The target is a CP4-like integrase from Halomonas sp. BC04.

Target sequence: MPPPKKGGMNGGTTTCFPFGALMSHRQTNKLTATAVRNAKSRVRTFRLADGGGLYLEVTPSGGKYWRLKYRFHGKEKRLAIGVYGSKDGDVSLAQARDERDKANKLLAQGSDPSTVK

Starting nanobody, numbered sequentially along the chain: QVQLVESGGGLVQPGGSLRLSCAASGFVLSNFDTYWVRQAPGKGPEWLSHMDYESGTTKYTDSVKGRFTISRDNAKNTLYLQMNSLKPDDTAVYYCVARFYNVPGIVYWGQGTQVTVSS

Computed backbone of the complex, before any changes:
């Protein structure tokens, strides 16, 4: 049986690691359902980060797409997760987070999530 | 299966040196922020050193700065802690910790290795 994990360094959705680790860029679940639903298109495509590489991409036409930014073998890559929405086949915030977490587990184990079927 | 295995602990006299190893399997260590942490009996964990996954920049707590050196060999997928000028107060179980760069929830701990510094 492994030893107990040390201390309260892993409280809530934010994990605090010492030595000045940049905790804000490593936080997850930054978006709210309301923020995602109410995001309005702009003249140019923009992105709203949820953390862990997950972001919502909002196009000028008003389309909202979940994508995952990650690194694999020293190269930055992006995974298309799906279209935001509540209809069958659309991807909710919660579903996008599940896909992010699955992808990050594969990445941590050395697999490229873009090639796993 | 994911695993971190520390080795190199043992009994050493004050002023001595010891090199701890932490072999990673099932994941690529260079994608993780890495740490050495120790816990002495009756005390909370003390985070000793950090190596940034991307830059390789190292940082140390004051109690070990100048005496301990964290390093990583990517080809061997192994993290090291070189410990010099050891003191009785360094007696503890030493753990390596790896945290995946992208999310805080993917964290791996080794089983720990005992270091005892006494005459």
């Amino acid at each position: 049986m492994p030893p107990p994990k040390k201390g309260g360094m892993n409280g809530g959705t934010t994990t605090c690691f010492p030595f000045g680790a940049l905790m804000s860029h490593r936080q997850t679940n930054k978006l709210t359902a309301t923020a995602v639903r109410n995001a309005k298109s702009r003249v140019r495509t923009f992105r709203l980060a949820d953390g862990g590489g997950l972001y919502l991409e909002v196009t000028p036409s008003g389309g909202k797409y979940w994508r995952l930014k990650y690194r694999f073998h020293g190269k930055e890559k992006r995974l298309a997760i799906g279209v935001y929405g509540s209809k069958d086949g659309d991807v909710s915030l919660a579903q996008a987070r599940d896909e992010r977490d699955k992808a990050n587990k594969l990445l941590a184990q050395g697999s490229d999530p873009s090639t796993v079927k | 299966q994911v695993q971190l295995v520390e080795s190199g602990g043992g009994l050493v006299q004050p002023g001595g040196s010891l090199r701890l190893s932490c072999a990673a399997s099932g994941f690529v260590l260079s994608n993780f922020d890495t740490y050495w942490v120790r816990q002495a009996p009756g005390k909370g964990p003390e985070w000793l050193s950090h190596m940034d996954y991307e830059s390789g920049t190292t940082k140390y707590t004051d109690s070990v700065k100048g005496r301990f050196t964290i390093s990583r060999d990517n080809a061997k997928n192994t993290l090291y802690l070189q410990m010099n000028s050891l003191k009785p107060d360094d007696t503890a179980v030493y753990y390596c910790v790896a945290r995946f760069y992208n999310v805080p929830g993917i964290v791996y701990w080794g089983q720990g290795t005992q270091v005892t510094v006494s005459s």

All structures and binding effects described here are inferred by computation, not observed in experiments.

## Val28Ser

What does Val28Ser do in the binder's CDR1, where valine only grazes the target's Ala108 and Gly110? The predicted effect is neutral, and the starting design remains the running best. Serine makes no lasting contact, while the binder's Trp109 picks up target Pro3. The valine probably contributes little.

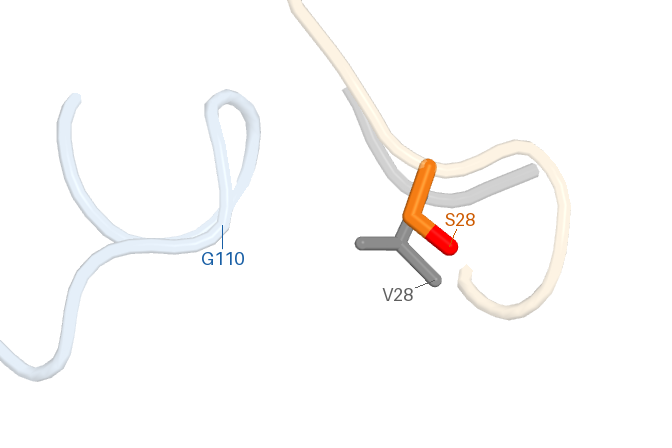
Val28Ser near target Gly110, with the old side chain gray, the new one orange and target residues blue. Dashes in these pictures mark polar contacts in a single prediction; the description keeps to bonds found in a majority of the models.

## Asp52Glu

How does Asp52Glu fare in CDR2, where aspartate brushes the target's Arg26? Predicted binding is about the same, and the change is not kept. Although longer, glutamate still hardly reaches the arginine.

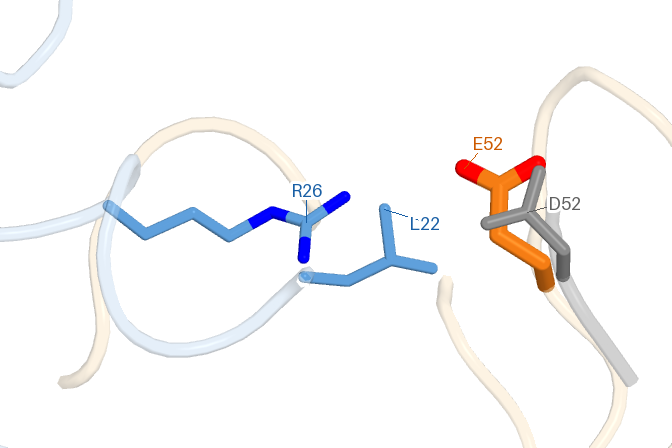
Asp52Glu with target Leu22 and Arg26.

## Phe100Ser

What follows from Phe100Ser in CDR3, whose ring rests on Asn104, Leu107 and Ala108 of a target helix? The result is a large predicted loss. The variant cannot be placed reliably on the target, perhaps because a small polar side chain cannot cover this largely nonpolar patch.

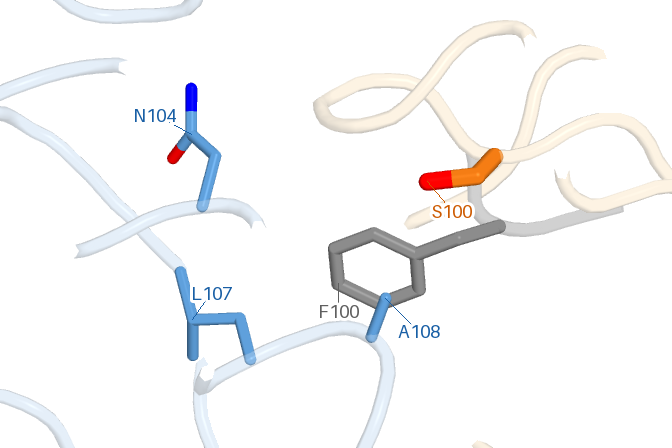
Phe100Ser with target Asn104, Leu107 and Ala108.

## Phe100Asn

What about Phe100Asn, which replaces the same helix-facing ring with an amide? This variant is expected to be a weaker binder. Its placement is uncertain too, but asparagine presumably lacks the broad hydrophobic surface that suits the helix.

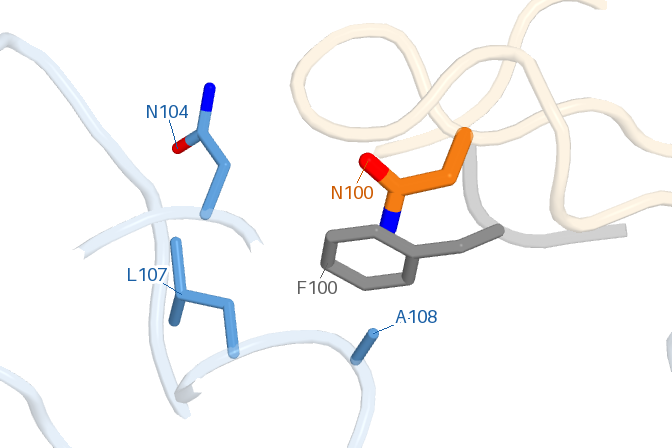
Phe100Asn with target Asn104, Leu107 and Ala108.

## Phe32His/Arg99Lys/Phe100Asn

The binder's Phe32 in CDR1 touches target Ala108, Arg99 in CDR3 lies against target Phe17 and Arg26, and Phe100 covers the helix. What does Phe32His/Arg99Lys/Phe100Asn do? The predicted effect is strongly negative, with no dependable model of the complex. The loss exceeds that of Phe100Asn alone, suggesting a further cost from one or both of the other changes.

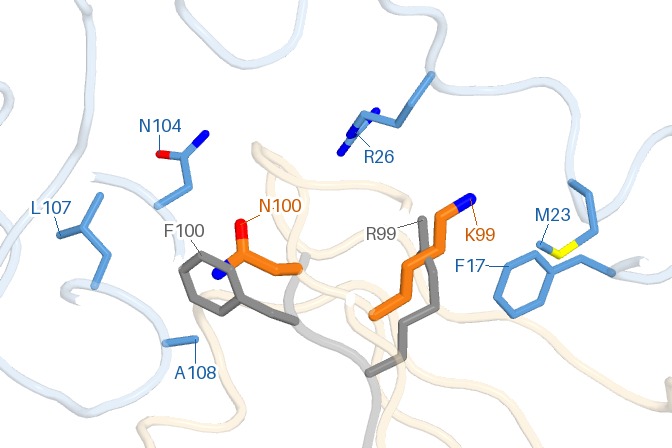
Arg99Lys and Phe100Asn with target Phe17, Arg26, Asn104, Leu107 and Ala108.

## Val107Ala

What happens when Val107Ala trims a CDR3 side chain that leans on target Phe17? Predicted binding hardly moves, so the running best stands. Alanine loses that contact and the binder shifts, separating its Tyr35, Trp47 and His50 from target Phe17, Pro18 and Phe19, respectively. The contacts do not explain why this is tolerated.

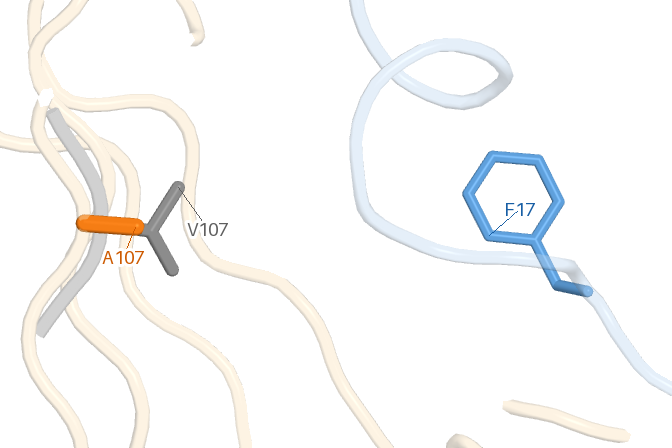
Val107Ala with target Phe17.

## Asp52Leu/Phe100Ile

How does Asp52Leu/Phe100Ile fare, replacing the aspartate that skims target Arg26 and the ring on the target helix? It brings a predicted loss. No trustworthy binding arrangement emerges; branched isoleucine may fit the helix poorly, though this step cannot separate the two changes.

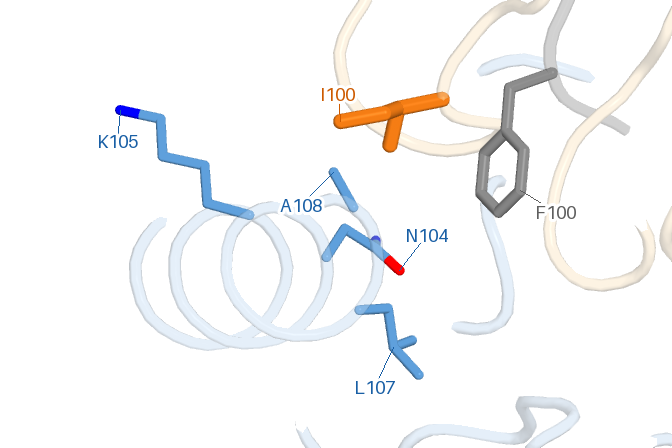
Phe100Ile with target Asn104, Lys105, Leu107 and Ala108.

## Phe100Leu

What does Phe100Leu do on its own, where the ring meets target Asn104, Leu107 and Ala108? The predicted effect is negative, and the binder's position is uncertain. Since leucine is also hydrophobic, the size and flat shape of phenylalanine probably matter.

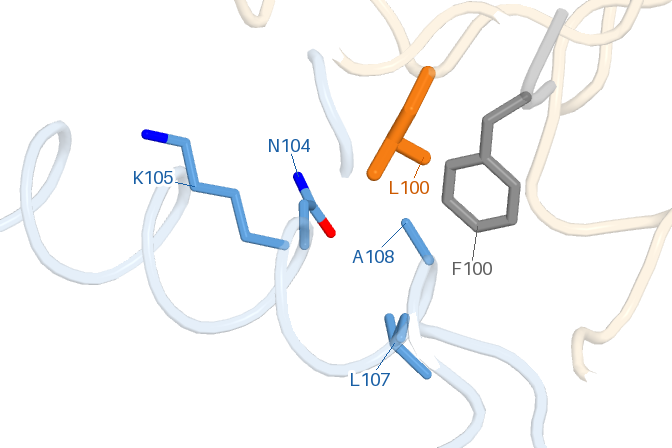
Phe100Leu with target Asn104, Lys105, Leu107 and Ala108.

## Arg99Ser/Asn102Phe/Pro104Tyr

In CDR3, Arg99 touches target Phe17 and Arg26, Asn102 hydrogen-bonds to target Asn104 and the Gly52 backbone, and Pro104 rests on target Thr15 and Arg26. What comes of Arg99Ser/Asn102Phe/Pro104Tyr? The variant is expected to be a weaker binder. Its contacts cannot be assigned reliably, but lost hydrogen bonds and crowding by two new rings are plausible causes.

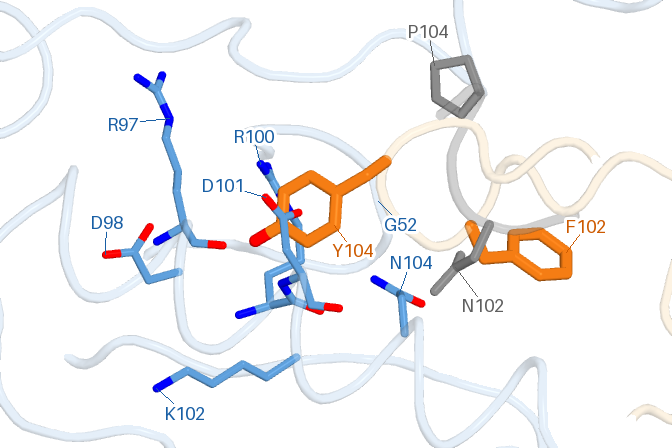
Asn102Phe and Pro104Tyr, laid onto the earlier design's pose, with target residues including Gly52, Asp101 and Asn104.

## Arg99Glu

The binder's Arg99 lies against target Phe17 and close to the positive charge of target Arg26. What does Arg99Glu do? It gives a predicted gain and becomes the running best. Glutamate keeps both contacts and forms a salt bridge with Arg26, probably turning repulsion into attraction. The backbones of the binder's Phe100 and Tyr101 also gain hydrogen bonds to target Arg26 and His25, respectively.

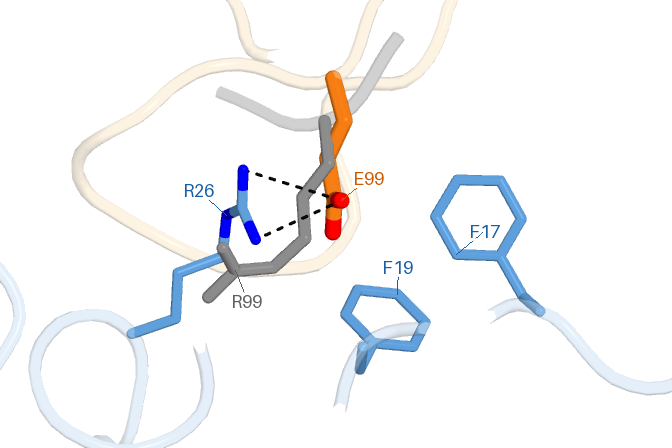
Arg99Glu with target Phe17, Phe19 and Arg26.

## Val28Thr

How does Val28Thr fare in CDR1, where valine now just brushes target Ala108? The predicted effect is strongly positive, and the change is carried forward. Threonine itself only grazes target His73, but the binder's Val2 now meets target Gln109, and its Asn31 and Tyr108 hydrogen-bond to the target backbone at Arg71 and Ala108. The benefit seems indirect: having both a branch and a hydroxyl, threonine may settle the loop as neither valine nor serine does.

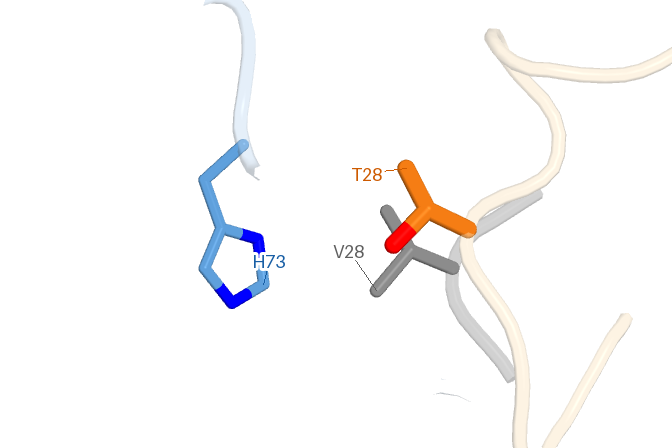
Val28Thr with target His73.

## Tyr35Gln/Asp52Gly/Tyr53Thr

Tyr35 in CDR1 rests on target Phe17, Tyr53 in CDR2 rests on target His25, and the binder's Asp52 has no lasting contact. What does Tyr35Gln/Asp52Gly/Tyr53Thr do? The variant is expected to be a much weaker binder and is dropped. Glutamine scarcely reaches Phe17, and the other two replacements find no stable partner. The binder shifts, bringing its Trp47 onto target Phe19 but losing contacts with target Pro4, Arg71 and Gln109. Removing two aromatic rings is a likely cause, though glycine may also loosen the loop.

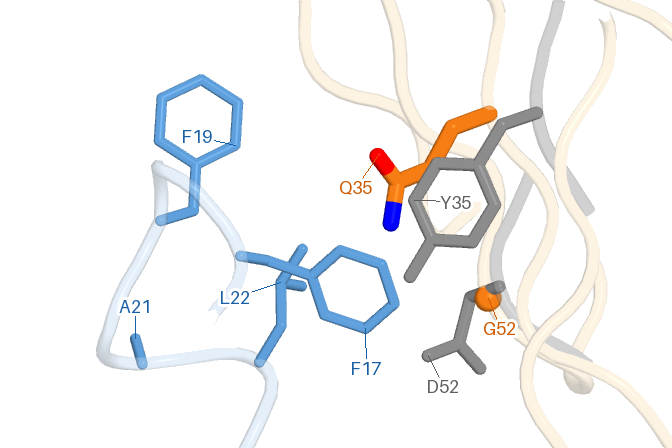
Tyr35Gln and Asp52Gly with target Phe17, Phe19, Ala21 and Leu22.

## Phe27Ser/Asn102Gln

Phe27 in CDR1 skims target Ala108 and Gly110, while Asn102 in CDR3 bonds to target Gly52 and Asn104. What follows from Phe27Ser/Asn102Gln? This design is expected to be a stronger binder and takes over as the running best. Serine hydrogen-bonds to the Ala108 backbone. Glutamine keeps asparagine's partners, touches target Gly53 and bonds to the target's Lys69 backbone. Elsewhere, the binder's Ile106 gains contact with the helix, while its Tyr108 loses a hydrogen bond. Both changes may help by pairing with exposed backbone groups.

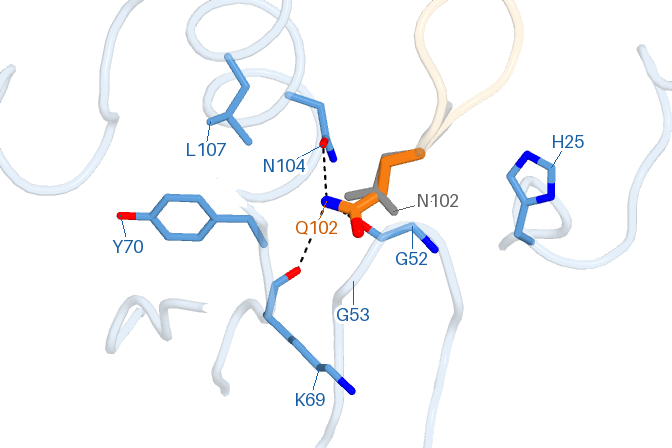
Asn102Gln with target residues including Gly52, Gly53, Lys69 and Asn104.

## Ser27Gln/Lys59Thr/Phe100Tyr

The binder's Ser27 bonds to target Ala108, Lys59 in CDR2 lies on target Phe19, and Phe100 covers the helix. How does Ser27Gln/Lys59Thr/Phe100Tyr fare? It brings a predicted loss and is set aside. Tyrosine preserves the ring's contacts, and glutamine bonds to the target's Leu107 backbone instead. Threonine leaves Phe19, however, and the binder's Asn31 loses its bond to target Arg71. Those losses may explain the result, so tyrosine cannot be singled out.

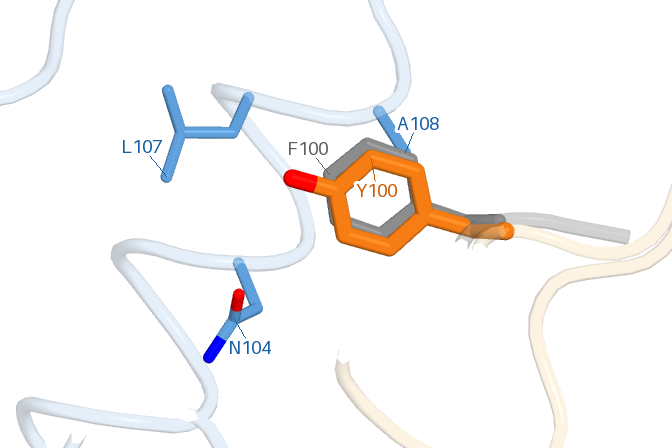
Phe100Tyr with target Asn104, Leu107 and Ala108.

## Asn31Met/Asp52Arg/Val107Trp

Asn31 in CDR1 hydrogen-bonds to target Arg71, while the binder's Asp52 and Val107 now lack stable contacts. What does Asn31Met/Asp52Arg/Val107Trp do? The predicted effect is positive, and all three changes are kept. Methionine settles against target Leu107 and tryptophan against target Pro4, while arginine finds no steady partner. The binder's Glu54 gains a salt bridge to Arg71 and its Thr61 meets target Pro18, although its Ile106 leaves target Asn104 and Lys105. Added nonpolar contact and the new charge pair may share the credit.

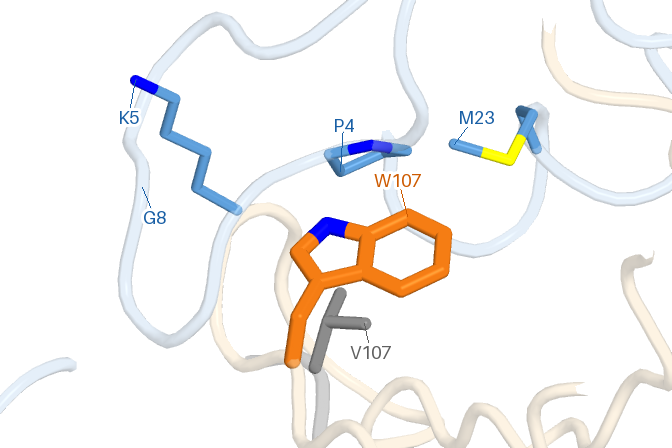
Val107Trp with target Pro4, Lys5, Gly8 and Met23.

## Gly26Thr/Ser27Phe/His50Arg

In CDR1, Gly26 brushes target Gln109 and Gly110 and Ser27 bonds to target Ala108; in CDR2, His50 lies against target Phe19 and Leu22. What comes of Gly26Thr/Ser27Phe/His50Arg? The result is a predicted loss, leaving the running best in place. Threonine and phenylalanine rest on Gln109 and Ala108, but arginine makes no lasting contact. The binder shifts, its Asp33 losing target His25 and Arg26 and its Tyr35 leaving Phe19. The new contacts around the helix apparently fail to compensate.

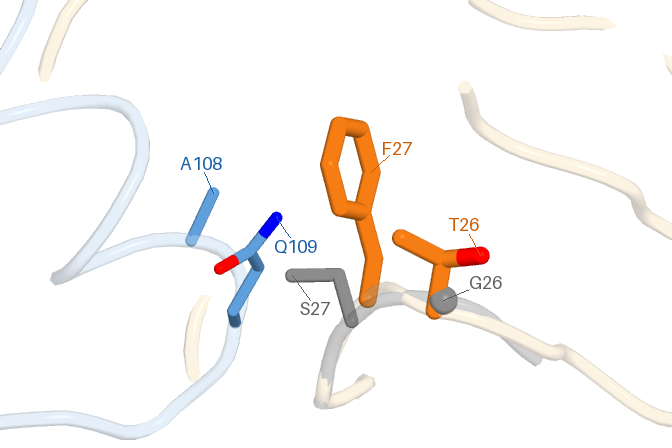
Ser27Phe and Gly26Thr with target Ala108 and Gln109, the old binder laid onto the new pose.

## What the target wants

The best design overall carries Phe27Ser/Val28Thr/Asn31Met/Asp52Arg/Arg99Glu/Asn102Gln/Val107Trp. Its interface is modelled with confidence, and it is expected to be a much stronger binder than the start.

Final sequence: QVQLVESGGGLVQPGGSLRLSCAASGSTLSMFDTYWVRQAPGKGPEWLSHMRYESGTTKYTDSVKGRFTISRDNAKNTLYLQMNSLKPDDTAVYYCVAEFYQVPGIWYWGQGTQVTVSS

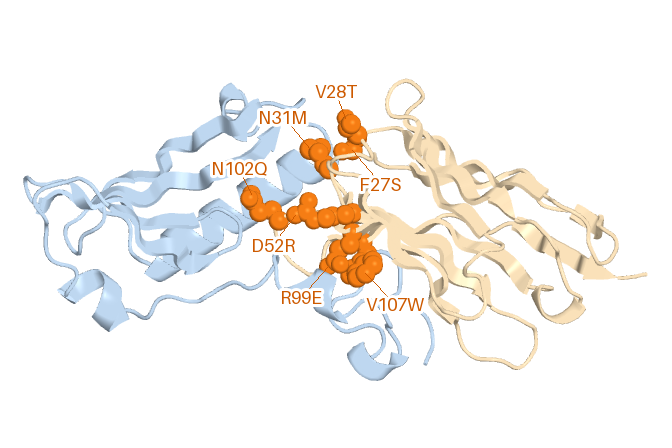
The final complex, with the target pale blue, the binder pale orange and side chains that differ from the start as orange spheres.

What do the predictions favor? At binder position 100, they favor phenylalanine against the target's Asn104, Leu107 and Ala108. Around target Arg26 they favor acidic side chains, with the binder's Glu99 joining its Asp33. Threonine is preferred at position 28, apparently for indirect reasons.

Evidence from combined changes is less specific. It supports hydrogen bonds to the target backbone from Ser27 and Gln102, nonpolar contacts from the binder's Met31 and Trp107, and keeping its Tyr35, His50, Tyr53 and Lys59 against the target stretch from Phe17 to His25.

The predictions disfavor small polar or aliphatic replacements for the binder's Phe100, a positive charge at position 99, and combinations that strip contacts from the target's Phe17 and Phe19.